Designing a nanobody against a BsuPI domain protein

The target is an intracellular proteinase inhibitor BsuPI domain-containing protein from Halobacteria, possibly a single domain of it.

Target sequence: MSLEGTLDATSADGTVQFTLSVENTGDDPVTAQFSNGCRADVAVVDDGTEIWRYTDGRMFTQVLGSEEFDPGETRTFDVEWDDPTPGSYTAVGELTAANCSCEAETTLSI

Starting nanobody, numbered sequentially along the chain: QVQLQESGGGLVQPGGSLRLSCAASGYTDDSYSMNWVRQAPGEGREWVSGISVKYGIKYYADSVKGRFTIARDNVKNTLYLLMDSLKSDDTAVYYCARFNGQIFREGEFDYWGQGTQVTVSS

Modelled complex:
Amino acid sequence: MSLEGTLDATSADGTVQFTLSVENTGDDPVTAQFSNGCRADVAVVDDGTEIWRYTDGRMFTQVLGSEEFDPGETRTFDVEWDDPTPGSYTAVGELTAANCSCEAETTLSI
Amino acid sequence: QVQLQESGGGLVQPGGSLRLSCAASGYTDDSYSMNWVRQAPGEGREWVSGISVKYGIKYYADSVKGRFTIARDNVKNTLYLLMDSLKSDDTAVYYCARFNGQIFREGEFDYWGQGTQVTVSS
């Protein structure tokens, strides 16, 4: 499995925009399988403790799905954190696929 | 295939402490989280605590925050739950369970241990 991730965070106007970029760096297609409509999740972490989660309290369609990543293909998934608490954090983003894994981290200060 | 084996349960007085262990074998990467789930007599399963393997992010149910500590030994692939200030309603079978993802609270666990009994009584 050769999905590789990069997580970027940009803050402006009282929000943080996270972008998870997922690249298939391998020579074969990868089919990611999903149990619902969610494709990516992000957790914001302060010293090993999660203080915010994108999917917390959020509802998704309960429809199975899949996404095929061709060799060399990159796809992006955007997540927004409204009204963030000031501080210095690590953010972890991940693809919510059941059959494969792709995650990335970044640091941010608000 | 992943195999999970819990140990360290027993009988303890209220206010006492126990340390549970879960030995894991049969895996080759760090793309998952390990969790403790408990089941009291006559009740459903209750998630207790989890830790992401790659990032070390620790999670606790509100009922155990401040009393339980989750930890993992990377070298031995062993998960621990240090339980302090035990109360009678902590009495349960404690299971070790694996989730295929780093950030977990709700989802399906793909591997379970057989459980270890913790009994808190005078």

All structures and outcomes here are computed rather than measured, so read every effect on binding as a prediction.

Q: The nanobody's F109, in the CDR3 loop, makes no lasting contact with the target. What happens when F109->Y adds a hydroxyl to its ring?

A: Predicted affinity stays about the same. The tyrosine finds no steady partner either, which probably explains the indifference. The starting design remains the current lead.

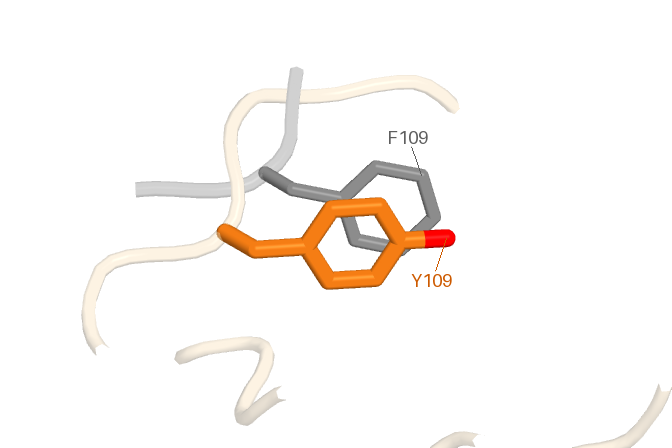
F109->Y is shown with the old side chain in gray and the new in orange; target residues are blue in close-ups, but none is near enough to appear here. The close-ups each come from a single predicted structure, whose polar contacts are dashed; the discussion ignores those that don't recur across predictions.

Q: G101 in CDR3 only grazes the target's E94. What does G101->N do?

A: It is predicted to impair binding severely, and the variant cannot be placed on the target with confidence. The loop may need glycine's small size or its backbone freedom.

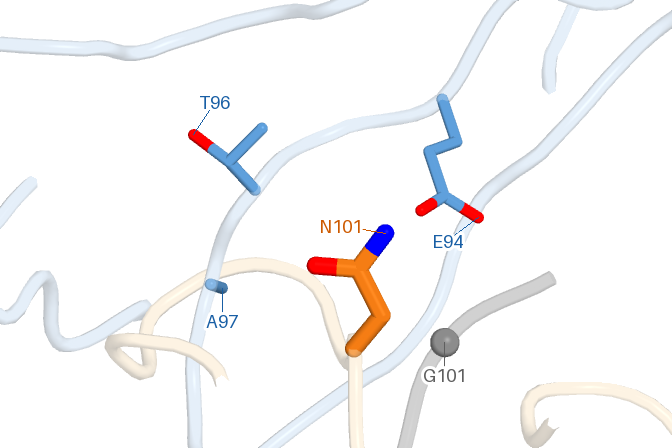
G101->N is overlaid on the earlier design's pose, near target E94, T96 and A97.

Q: I103 in CDR3 rests against the target's V42, A43, R53 and E94. How does I103->D fare?

A: The calculation strongly disfavors it, and no reliable binding mode emerges. Aspartate could in principle pair with target R53, but it probably strips away nonpolar contact while bringing negative charge close to target E94.

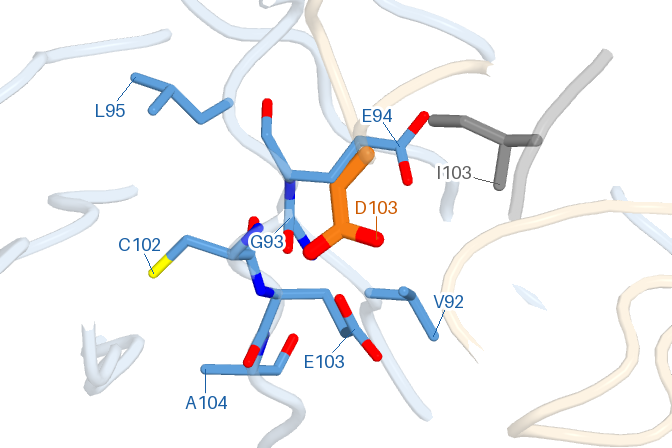
I103->D is overlaid on the earlier pose, among target residues including V92, E94 and E103.

Q: K58 in CDR2 shares a backbone hydrogen bond with target G48, while the binder's I103 lies on target V42, A43, R53 and E94. What follows from K58->R together with I103->L?

A: Predicted affinity rises, and this variant becomes the current lead. R58 keeps the backbone bond, leans on target G48 and adds a hydrogen bond to the backbone of target D47. L103 keeps isoleucine's partners, reaches target D41 and gains a backbone hydrogen bond with target E94. Nearby, the binder's I57 now touches target E50, while its Y59 loses a hydrogen bond to that residue. Arginine's extra hydrogen-bond donors and leucine's different branching could both help, and this variant cannot separate them.

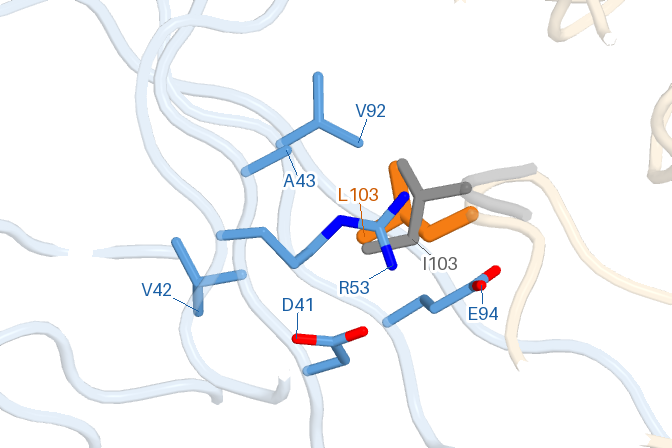
I103->L is shown with target D41, V42, A43, R53, V92 and E94.

Q: The binder's F104 makes a backbone hydrogen bond with target R53. What is the effect of F104->Y?

A: It is predicted to boost binding, so Y104 joins R58 and L103 in the current lead. The backbone bond persists, and over in CDR2, R58 gains a hydrogen bond to target T49. The new hydroxyl has no evident target partner, so the local contacts do not explain the gain.

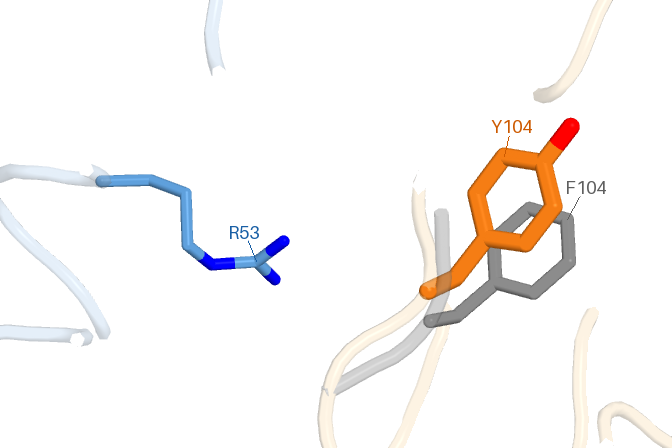
F104->Y is shown beside target R53.

Q: S31 in CDR1 brushes target S101 and E103. The binder's R58 hydrogen-bonds with target T49 and the backbone of D47, G48 and E50. What about S31->P with R58->L?

A: Predicted affinity falls steeply, and the modelled complex becomes uncertain. Proline may distort CDR1, and leucine's side chain cannot donate hydrogen bonds as arginine's does. Either mutation, or both, could be responsible.

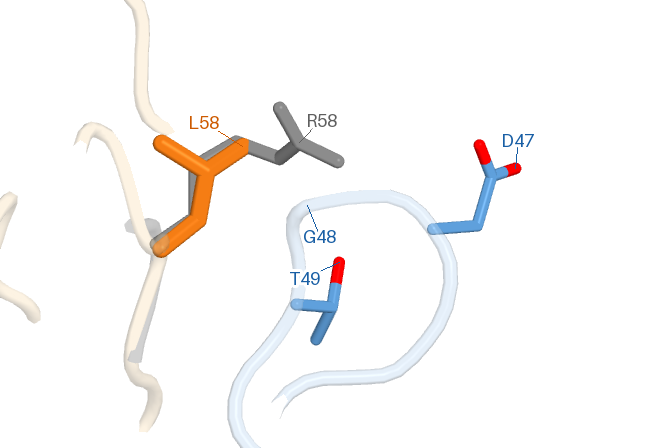
R58->L is overlaid on the earlier pose, beside target D47, G48 and T49.

Q: Y55 in CDR2 lies across the target's strand residues V92, E103 and E105. What comes of Y55->S?

A: The variant is far inferior by the score, with no dependable placement on the target. Serine keeps a hydroxyl but gives up the ring, which suggests that the broad aromatic surface is what matters here.

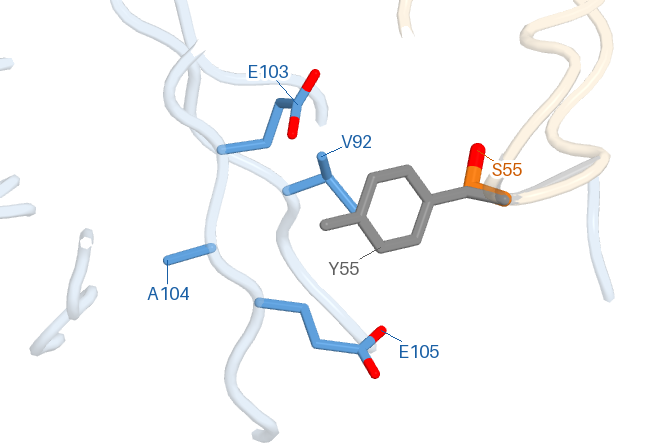
Y55->S is overlaid on the earlier pose, with target V92, E103, A104 and E105.

Q: The binder's R58 engages the target from D47 to E50. Its Q102 makes a backbone hydrogen bond with target E94 and presses against E103. How does R58->T with Q102->F compare?

A: The pair is predicted to diminish binding greatly. T58 keeps only the backbone bond to target G48, and F102 touches target E103 without the bond to E94. The binder's L103 loses target D41 and V42, and its I57 loses target V92. New hydrogen bonds from binder Y55 to target E103 and binder Y59 to target E50 apparently cannot offset a looser fit in both loops.

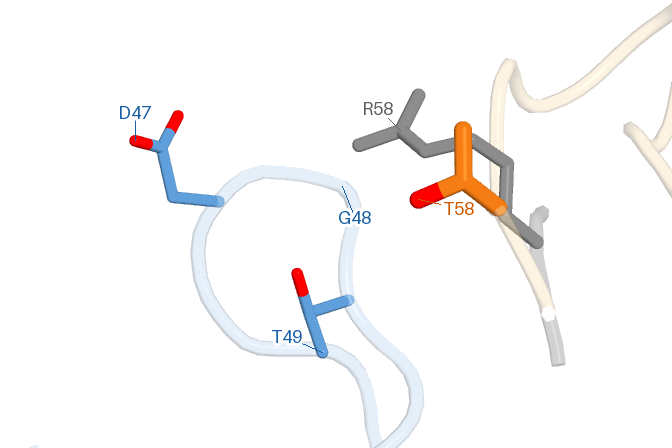
R58->T is shown with target D47, G48 and T49.

Q: The binder's L103 contacts target D41, V42, A43, R53 and E94. What if L103->I restores the starting residue?

A: Predicted affinity falls sharply, and the binding mode is no longer well defined, even though the starting design had isoleucine here. This single mutation shows that leucine matters in the current lead. The two residues are isomers, so shape is the likely cause: isoleucine branches next to the backbone, and leucine one carbon farther out.

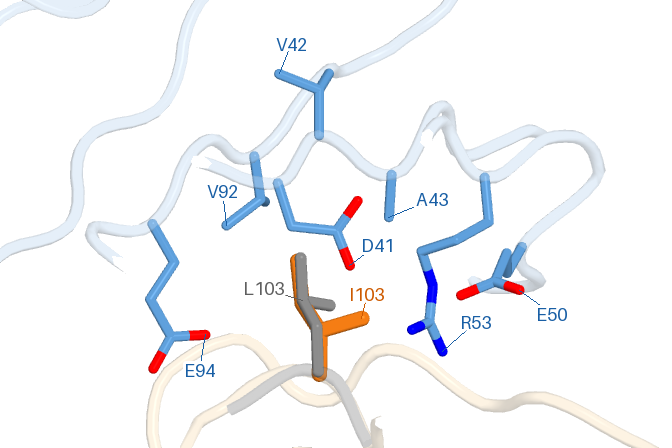
L103->I is shown among target residues including D41, V42, A43, R53 and E94.

Q: The binder's Q102 contacts two target glutamates, E94 and E103. What does a positive charge do there, through Q102->K?

A: It is heavily disfavored by the calculation, which yields no trustworthy complex. Acidic neighbors do not guarantee a useful salt bridge. Glutamine's length and neutral amide may simply fit this spot better.

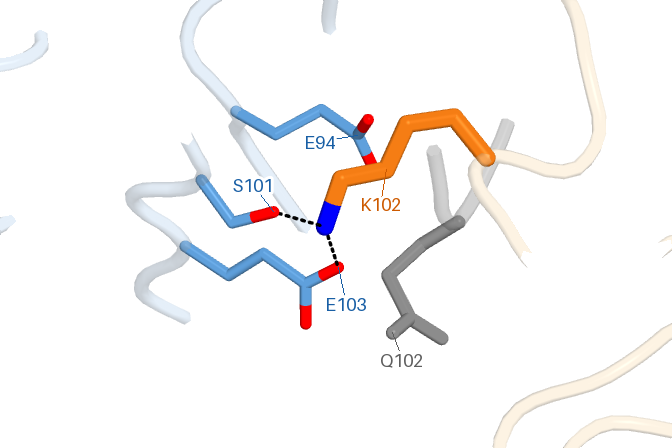
Q102->K is shown with target E94, S101 and E103.

Q: The patch under the binder's L103 mixes the target's nonpolar V42 and A43 with its charged D41, R53 and E94. How is L103->D received?

A: It is predicted to impair binding badly, leaving the nanobody without a convincing position. This echoes I103->D, and the likely reason is the same: a short, charged side chain covers the nonpolar residues poorly and faces acidic ones.

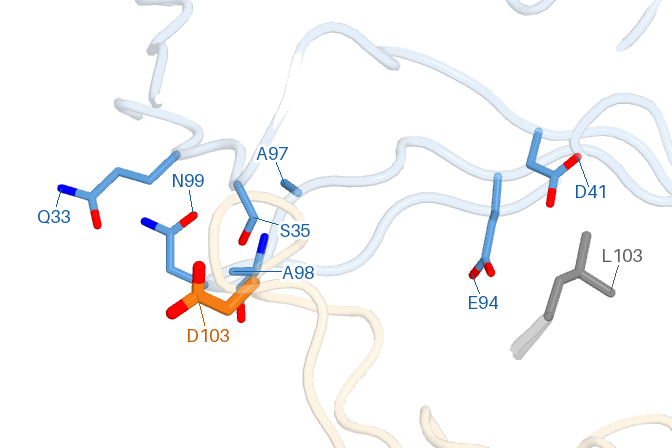
L103->D is overlaid on the earlier pose, near target residues including D41, E94 and A98.

Q: The binder's Q102 and L103 both contact target E94, with the first also on target E103 and the second on the patch around V42. What happens with Q102->N plus L103->Q?

A: The variant is much inferior by the score, and its contacts cannot be read reliably. Asparagine may be too short at 102, or glutamine too polar at 103, but the two effects cannot be told apart.

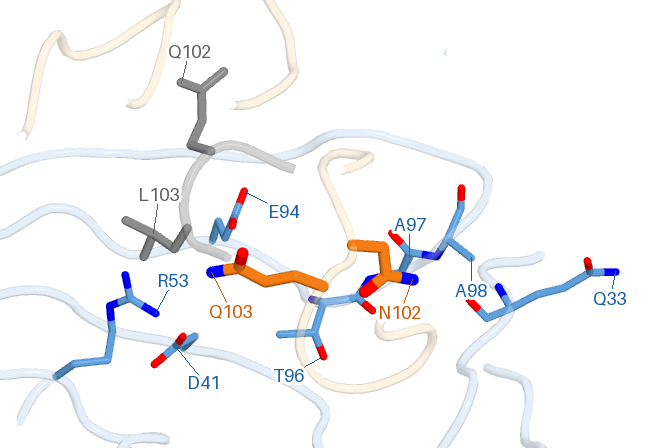
Q102->N and L103->Q are overlaid on the earlier pose, near target residues including D41, R53 and E94.

Q: The binder's R58 bonds along target D47 to E50, and its Y104 has a backbone hydrogen bond with target R53. Where do R58->T and Y104->F take the design?

A: Predicted affinity falls. F104 keeps the bond with target R53, but T58 retains only its backbone link to target G48, and the binder's I57 slips off target E50. Threonine probably lacks arginine's reach, although undoing the earlier gain at 104 could also account for the decline.

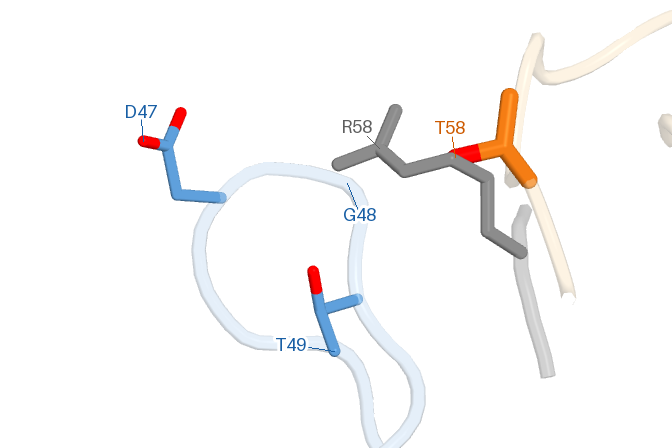
R58->T is shown next to target D47, G48 and T49.

Q: The binder's G101 has only a glancing contact with target E94. What results from G101->E?

A: It is strongly disfavored by the calculation, and no clear docking arrangement appears. Repulsion from target E94 may contribute, but neutral asparagine also fared poorly, so a need for glycine's compactness or flexibility fits both results better.

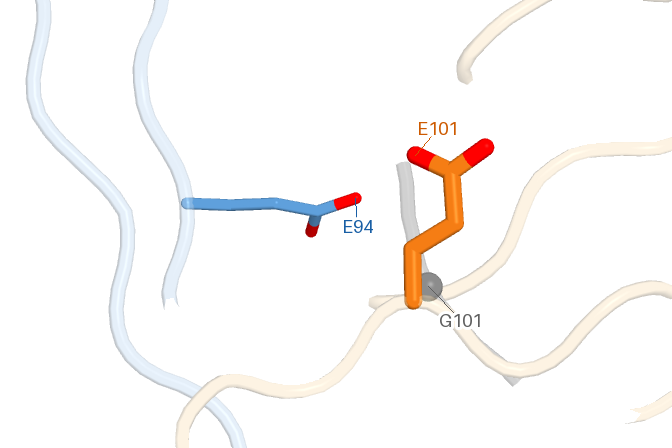
G101->E is overlaid on the earlier pose, beside target E94.

Q: The binder's Q102 sits against target E103 and makes a backbone hydrogen bond with E94. What does Q102->F do by itself?

A: It is predicted to diminish binding. F102 preserves both contacts, yet the binder's R58 no longer rests on target G48, and its L103 loses target D41. The bulky ring may shift how the nanobody sits. The loss was larger when R58->T accompanied this mutation, which suggests that arginine makes a contribution of its own.

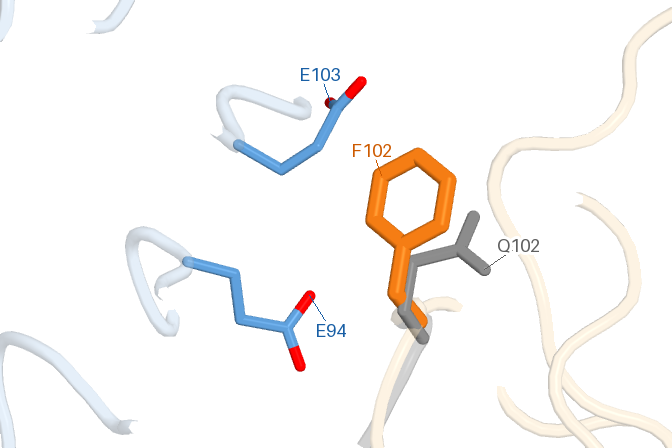
Q102->F is shown with target E94 and E103.

Q: The binder's Y104 meets the target through a backbone hydrogen bond with R53. How does Y104->Q turn out?

A: Predicted affinity falls a long way, and the model offers no credible bound position. A backbone contact does not make the side chain dispensable. The ring may help hold CDR3 in shape.

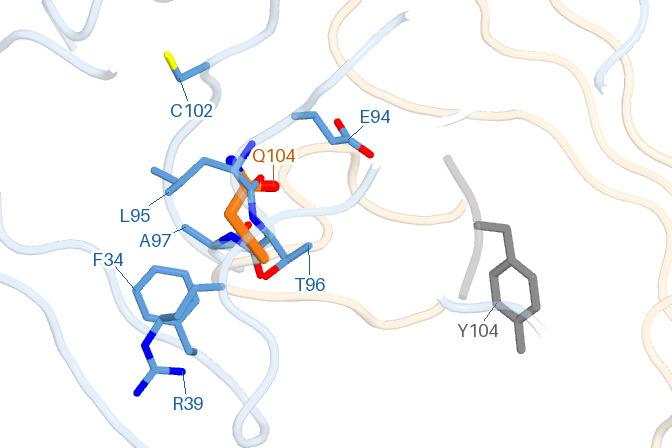
Y104->Q is overlaid on the earlier pose, near target residues including F34, R39 and E94.

Q: Starting again from Y104 and its backbone bond with target R53, what about the shorter amide, Y104->N?

A: This too is far inferior by the score, with the complex left unresolved. Both amides lose a binding mode that phenylalanine and tyrosine support, strengthening the inference that this position needs an aromatic ring.

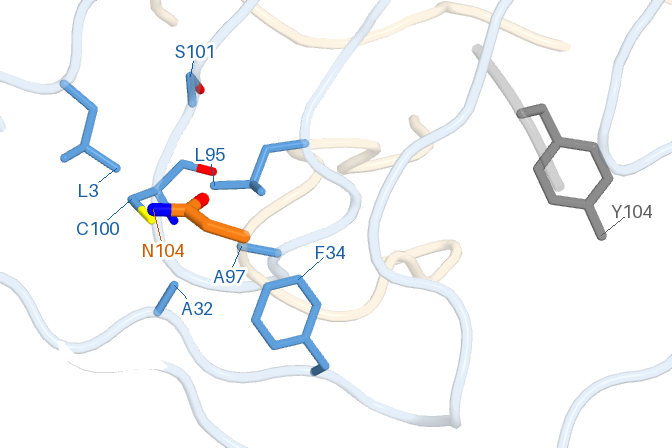
Y104->N is overlaid on the earlier pose, near target residues including F34, L95 and A97.

Q: The binder's Y55 covers target V92, E103 and E105. What if Y55->F removes its hydroxyl?

A: Predicted binding is essentially unchanged, and the current lead keeps tyrosine. F55 holds the same partners and adds target A104. Target E103 gains a hydrogen bond from binder S31 and contact with binder K54, but also has the like-charged binder D30 close by. The binder's I57 loses target E50, and its R58 loses the bond to target D47 and the packing against G48. These shifts seem to balance. Set beside Y55->S, the result points to the ring as the useful part.

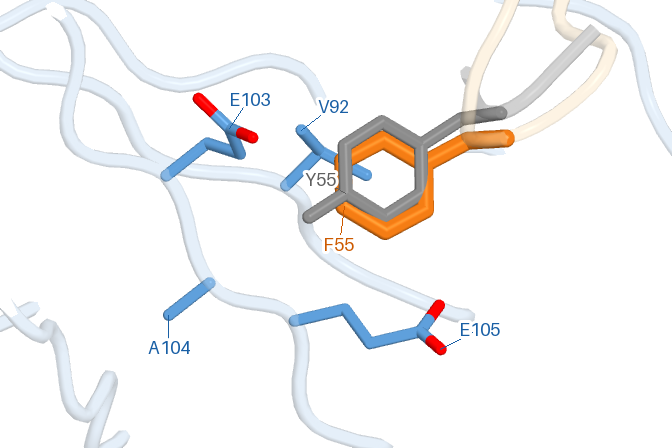
Y55->F is shown with target V92, E103, A104 and E105.

Q: F99 in CDR3 has no stable contact with the target. What does F99->Y bring?

A: It is predicted to improve binding, and the variant becomes the current lead. Y99 has no steady target partner either. Farther along the loop, the binder's E106 gains a hydrogen bond to target N36, while its R105 loses a salt bridge with target E94. An indirect adjustment of CDR3 is plausible, but these contacts do not settle the cause.

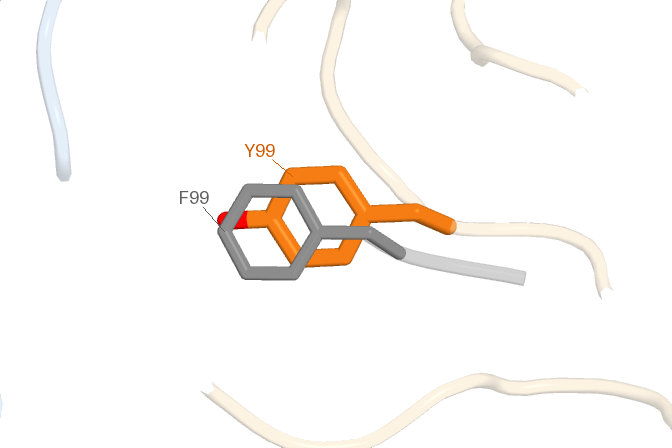
F99->Y is shown, with no target residue near enough to be drawn.

The best design overall carries K58->R, F99->Y, I103->L and F104->Y. The calculation favors it over the start by a wide margin, although confidence in its predicted interface is only moderate.

Final sequence: QVQLQESGGGLVQPGGSLRLSCAASGYTDDSYSMNWVRQAPGEGREWVSGISVKYGIRYYADSVKGRFTIARDNVKNTLYLLMDSLKSDDTAVYYCARYNGQLYREGEFDYWGQGTQVTVSS

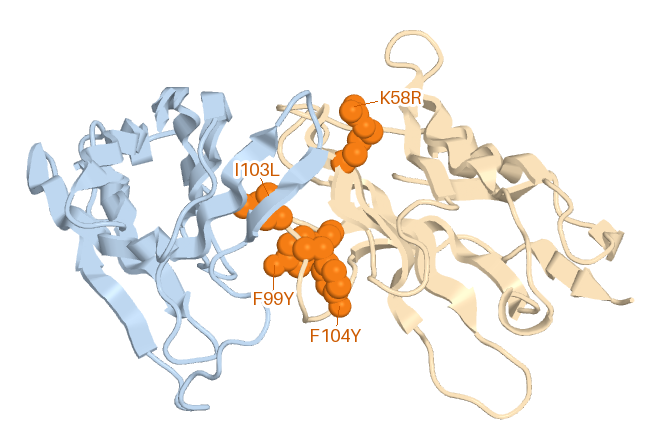
The whole final complex is shown with the target in pale blue, the binder in pale orange and the side chains that differ from the start as orange spheres.

The predictions favor a binder that holds this target with CDR2 and CDR3. In CDR2, they favor an aromatic ring at 55, tyrosine or phenylalanine, over target V92, E103 and E105. Arginine appears to suit 58, where side chain and backbone together bond along target D47 to E50. Three untested binder residues complete this contact: K54 forms a salt bridge with target E103, I57 lies against target V45, E50 and V92, and Y59 rests on target E50.

In CDR3, the predictions favor glycine at 101, glutamine at 102 against target E94 and E103, and specifically leucine at 103, which ends up on target A43, R53 and E94. Tyrosine is preferred at 104 and 99, probably for indirect reasons. The binder's R105 extends the interface to target T55 and D56, and its E106 to target N36.

The changes to avoid, by these predictions, are removing the ring at 55 or 104, adding a side chain at 101, putting lysine or phenylalanine at 102, and replacing leucine at 103 with aspartate or even isoleucine. Although this target surface is rich in acidic residues, side-chain shape seems a better guide to it than charge alone.